Researcher: An arginine in a loop of this target, a Kazal-like domain-containing protein from Characiphysae, meets both chains of the starting antibody Fv.

Target: MAAAGTGADSSTTPRKAKCENFPDDMCTREYVPLCGSDGLTHSNECILCSDIRKKQQDIMVVKEGECVST

Starting design: VH: QVQLQESGPGLVKPSETLSLTCTVSGGSISDSYFYWGWIRQPPGKGLEWIGSINYDGSTYYNPSLKSRVTISVDTSKNQFSLKMNSMTAADTAVYYCARKLDFGKVYDYPFDSLFITYWGQGTLVTVSS VL: QSALTQPPSVSGAPGQRVAISCTGSSANIGAGNDVHWYQQLPRTAPKLLIYGNTLRFSGVPDRFSGSQSGTSASLVITGLQPEDEADYFCQSWDDSLDAIVFGTGTKVTVL

Modeller: That is R29. Numbering is sequential along each chain, with H: for heavy, L: for light and no prefix for the target. All structures and outcomes here are predictions, and real binding may differ.

Researcher: What does H:K105T/L:Y51N/L:L55Y do? H:K105 has no lasting contact, framework residue L:Y51 lies against Y31 and hydrogen-bonds to its backbone, and L:L55 in CDR-L2 touches R29.

Modeller: This variant outperforms the start in silico and is carried forward. L:N51 bonds to the R29 backbone, L:Y55 spans T28, R29 and E30, and H:T105 stays free. Fuller coverage of the loop may help, though no swap can be credited alone.

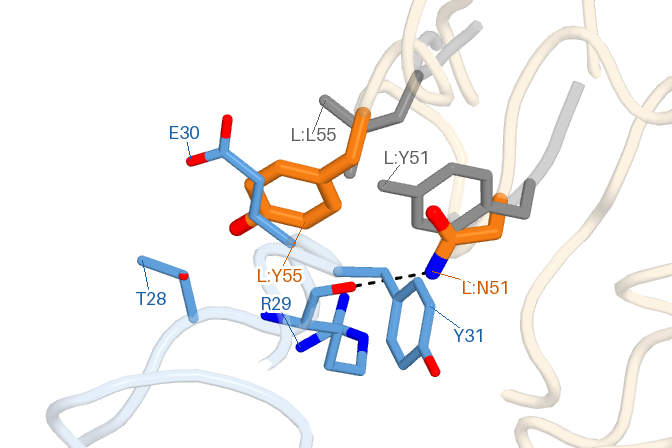
L:L55Y and L:Y51N beside T28, R29, E30 and Y31, with old side chains gray, new ones orange and target residues blue. Throughout, dashed lines are the polar contacts of just the one model drawn; the discussion ignores those that don't recur across predictions.

Researcher: And H:Y33T/L:G52S? H:Y33 in CDR-H1 covers L40, T41 and H42 and bonds to D51, while L:G52 grazes R29.

Modeller: In silico it outperforms the best design so far, so both swaps stay. H:T33 sits against T41 and bonds to its backbone, and L:S52 nestles against R29. Either may outweigh the lost tyrosine contacts.

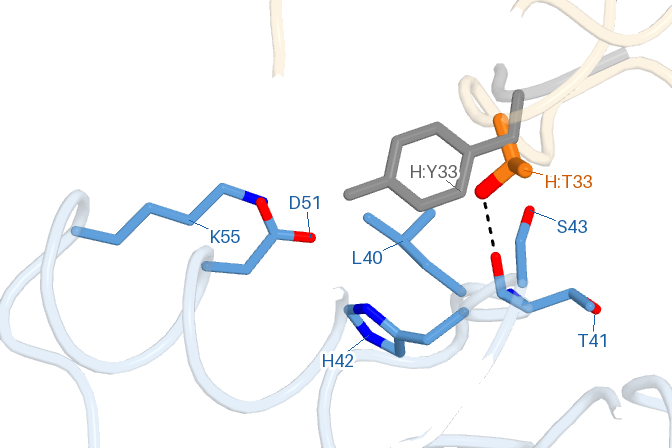
H:Y33T with L40, T41, H42 and D51.

Researcher: What about H:S28R/H:F103I/L:Y55L? H:S28 brushes S69, H:F103 in CDR-H3 lies among R29, Y31, S43 and I47, and L:Y55 covers T28 through E30.

Modeller: It underperforms in silico. H:R28 gains a bond to the G39 backbone, but H:I103 loses I47 and L:L55 loses T28. Giving up the aromatic rings plausibly costs more than the gains repay.

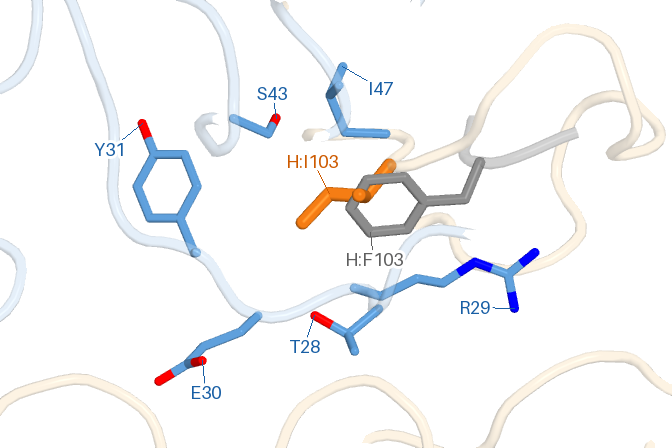
H:F103I with R29, Y31, S43 and I47.

Researcher: H:T33E/H:R99I replaces the threonine bonded to T41 and an arginine salt-bridged to E66. How does it fare?

Modeller: It underperforms badly in silico. No reliable pose emerges, so contacts cannot explain it. Losing the charge pair or crowding the strand with glutamate are both possibilities.

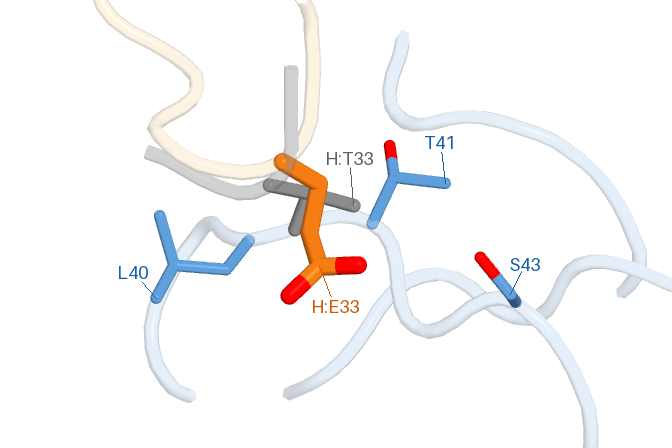
H:T33E with L40, T41 and S43.

Researcher: What if L:Y55K alone replaces the ring over T28, R29 and E30?

Modeller: The variant underperforms by a wide margin in silico. Lysine touches only E30. A flexible chain probably cannot replace the ring's broad face, and its positive charge may sit poorly near R29.

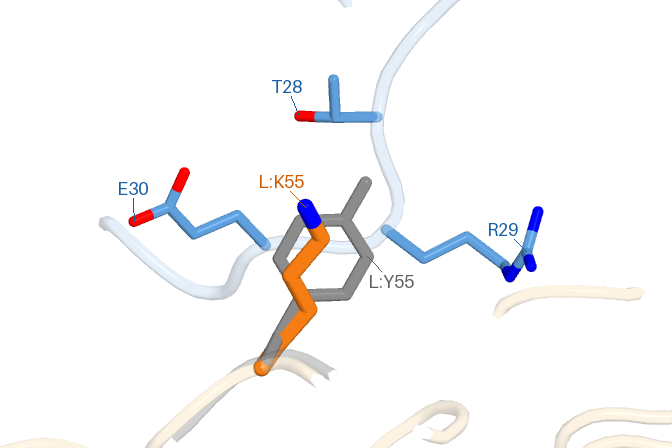
L:Y55K with T28, R29 and E30.

Researcher: And H:S30G, where the serine has no steady partner?

Modeller: It roughly ties the best design so far in silico and is not kept. Glycine makes no contact either, consistent with a position outside the interface.

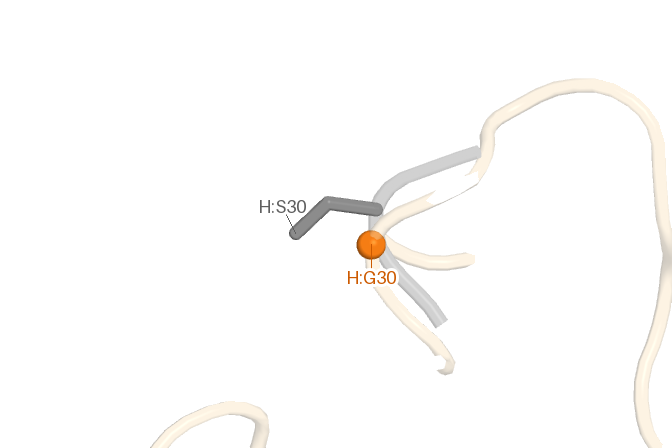
H:S30G, with no target residue near enough to draw.

Researcher: How about H:L101P/L:N51Y? H:L101 rests against Y31, and L:N51 bonds to the R29 backbone.

Modeller: In silico, this pair underperforms severely. Proline still touches Y31. L:Y51 contacts E30 and Y31 and bonds to the Y31 backbone, while L:F57 loses Y31. The tyrosine may displace its neighbour, or proline may strain CDR-H3.

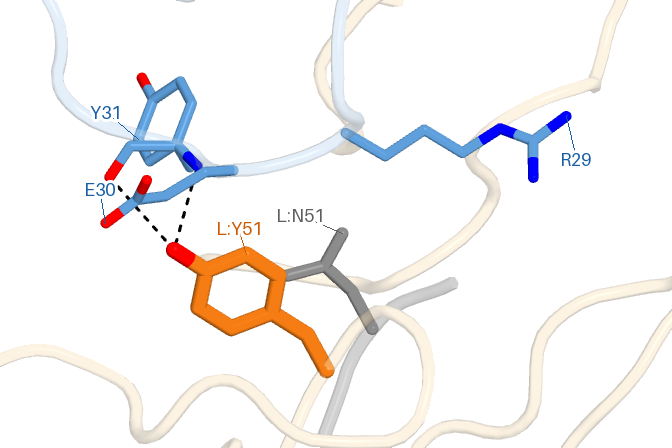
L:N51Y with R29, E30 and Y31.

Researcher: H:Y109R replaces a CDR-H3 tyrosine that lies against R29 and hydrogen-bonds to it. What happens?

Modeller: It outperforms in silico and becomes the best design so far. The arginine itself has no stable target contact. However, H:V106 now touches I47 and bonds through its backbone to K54, and H:Y107 bonds to the C27 backbone. The benefit seems indirect, perhaps from the loop settling differently.

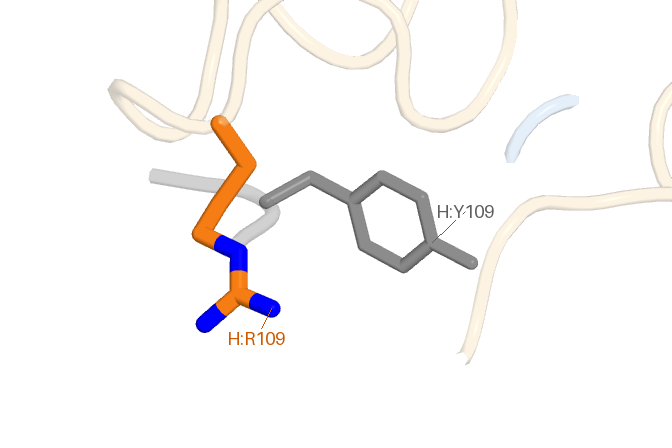
H:Y109R, with the old binder laid onto the new pose and no target residue near enough to draw.

Researcher: What about H:F34H? That CDR-H1 phenylalanine leans on T41.

Modeller: This swap underperforms heavily in silico. Histidine keeps T41 and adds a hydrogen bond to Y31, but H:D31 loses its close fit to L40 and T41 and its bond to the T41 backbone. The phenylalanine may hold CDR-H1 in position along the strand.

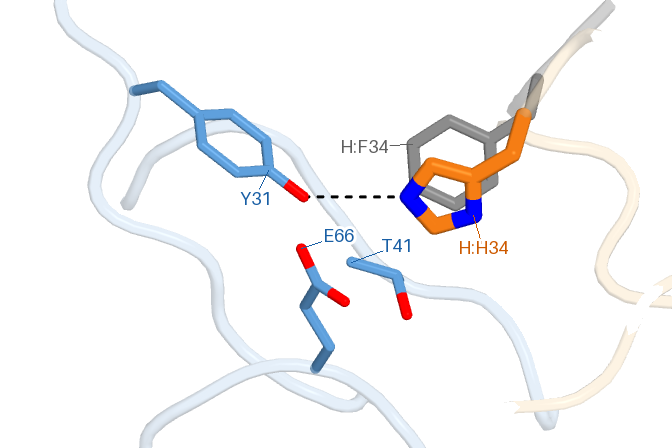
H:F34H with Y31, T41 and E66.

Researcher: And L:N51Y by itself, replacing the asparagine bonded to the R29 backbone?

Modeller: It underperforms in silico. Tyrosine again engages E30 and Y31, but L:S52 loses R29, L:Y55 loses T28 and H:V106 loses its K54 bond. The smaller asparagine apparently lets its neighbours fit better.

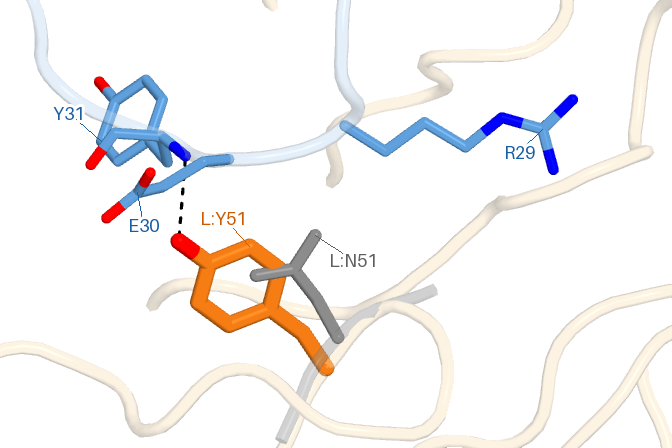
L:N51Y with R29, E30 and Y31.

Researcher: H:F34L puts a nonpolar, branched side chain in place of the ring against T41. What follows?

Modeller: The variant greatly underperforms in silico. Leucine makes no lasting contact, and H:D31 again loses its fit to L40 and T41. Together with histidine, this suggests the position needs both phenylalanine's shape and its nonpolar character.

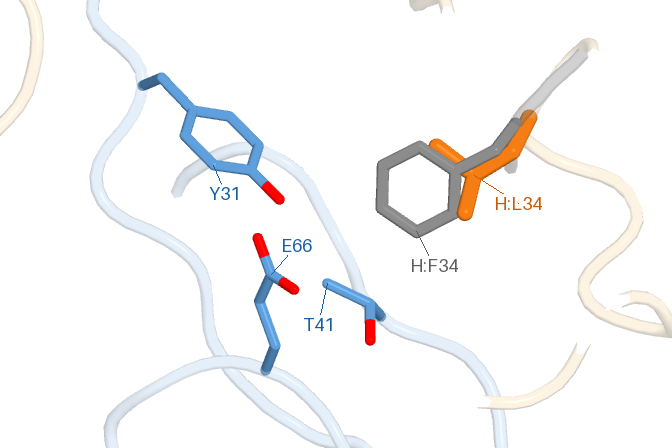
H:F34L with Y31, T41 and E66.

Researcher: What of H:S32G/H:T33H/L:N51Y? H:S32 skims L40, while H:T33 and L:N51 bond to the backbones of T41 and R29, respectively.

Modeller: Together they underperform sharply in silico. Glycine and histidine keep their predecessors' contacts, while L:Y51 shifts to E30 and Y31, and the T28 and K54 contacts disappear again. The tyrosine probably contributes, but the contacts do not clearly explain the larger drop.

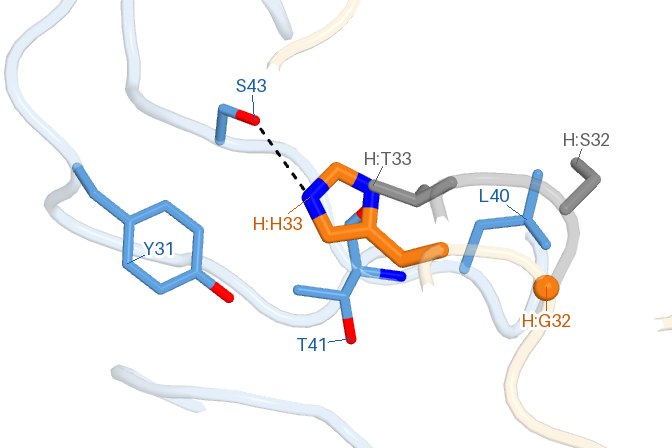
H:T33H and H:S32G with Y31, L40, T41 and S43.

Researcher: And H:F103N, replacing the ring among R29, Y31, S43 and I47?

Modeller: In silico it underperforms by a long way. Asparagine hydrogen-bonds to R29 and S43 but gives up Y31 and I47, and H:V106 loses I47 and K54. Polar bonds, which compete with water, seem a poor substitute for this nonpolar contact.

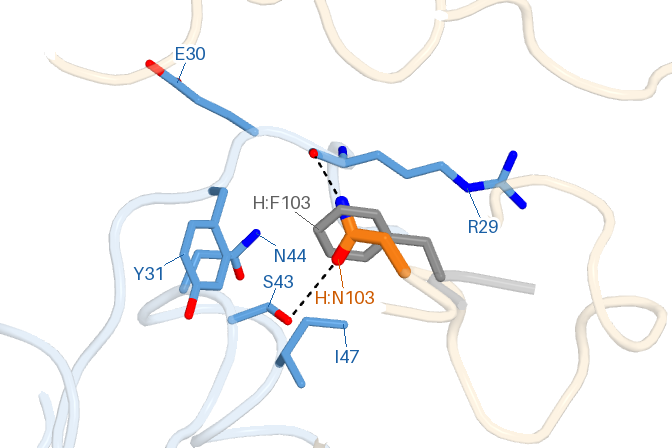
H:F103N with R29, Y31, S43 and I47.

Researcher: What does H:Y118D do? The tyrosine only just reaches E66.

Modeller: It performs about level in silico and is not adopted. Aspartate has no steady contact, so the position looks peripheral. H:V106 also loses its K54 bond, suggesting that bond is not decisive alone.

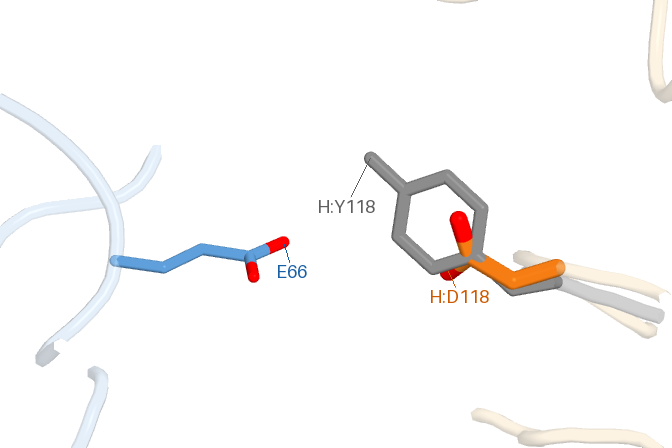
H:Y118D with E66.

Researcher: How does H:F34R/H:F103Y fare? It changes the ring on T41 and the ring among R29, Y31, S43 and I47.

Modeller: It underperforms markedly in silico, with no trustworthy pose to read. The other H:F34 swaps make arginine a suspect, but the effect of tyrosine at H:103 remains unknown.

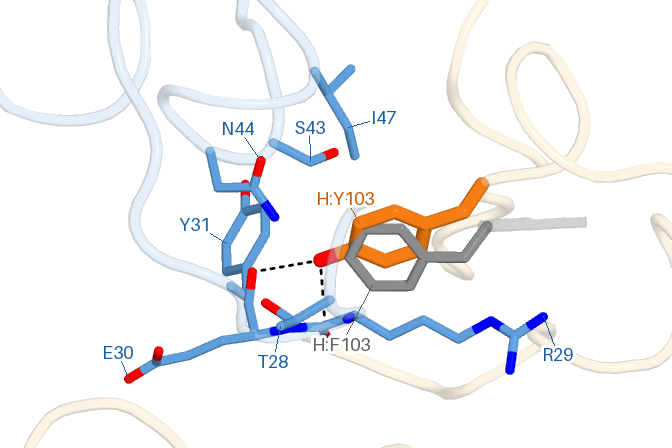
H:F103Y with R29, Y31, S43 and I47.

Researcher: And H:S32R/H:I116F/L:Y55I? H:S32 grazes L40, H:I116 has no regular contact, and L:Y55 spans T28 through E30.

Modeller: This combination underperforms substantially in silico. H:R32 touches L40 but brings its positive charge near the target's K55, H:F116 stays free, and L:I55 loses T28. H:D31 also loses L40. Repulsion and the missing ring could both contribute.

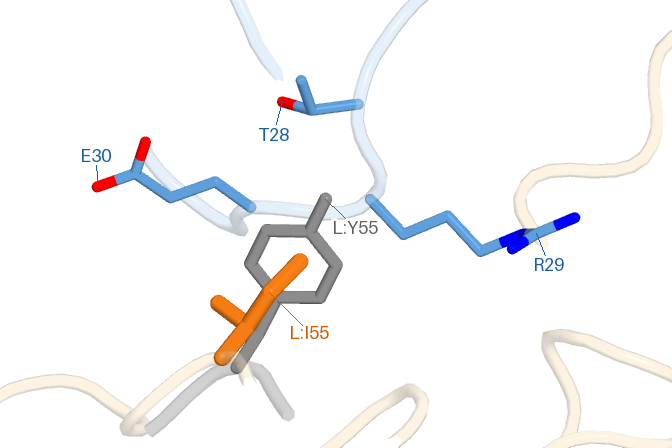
L:Y55I with T28, R29 and E30.

Researcher: Which design comes out best overall?

Modeller: The one carrying H:Y33T/H:K105T/H:Y109R/L:Y51N/L:G52S/L:L55Y. It far outperforms the start in silico, though its predicted interface is only moderately confident.

Final design: VH: QVQLQESGPGLVKPSETLSLTCTVSGGSISDSTFYWGWIRQPPGKGLEWIGSINYDGSTYYNPSLKSRVTISVDTSKNQFSLKMNSMTAADTAVYYCARKLDFGTVYDRPFDSLFITYWGQGTLVTVSS VL: QSALTQPPSVSGAPGQRVAISCTGSSANIGAGNDVHWYQQLPRTAPKLLINSNTYRFSGVPDRFSGSQSGTSASLVITGLQPEDEADYFCQSWDDSLDAIVFGTGTKVTVL

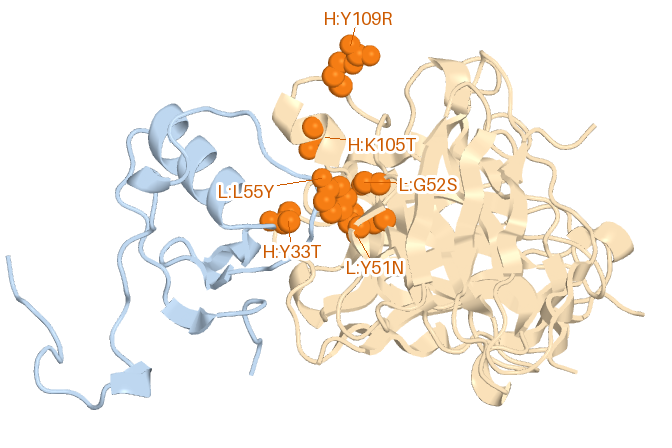
The whole final complex, with the target pale blue, the binder pale orange and side chains that differ from the start as orange spheres.

Researcher: So what does this target want from a binder?

Modeller: The predictions favor surrounding the R29 loop. In the final model, H:D112 and L:D34 pair with the arginine's charge, small polar L:N51 bonds to its backbone, L:S52 sits alongside, and the broad ring of L:Y55 covers T28 through E30. Nonpolar H:L101 and L:F57 meet Y31, while phenylalanine at H:103 bridges R29, Y31, S43 and I47.

Along the T41 strand, they favor hydrogen bonds from H:D31 and H:T33, supported by phenylalanine at H:34, with H:R99 pairing with E66 nearby. Arginine is preferred over tyrosine at H:109, apparently for its effect on the surrounding loop.

They argue against replacing the rings at H:34, H:103 and L:55 with smaller or flexible side chains, against tyrosine at L:51 and, more tentatively, against positive charge near K55. An added hydrogen bond does not appear to pay when it disturbs the neighbours' fit.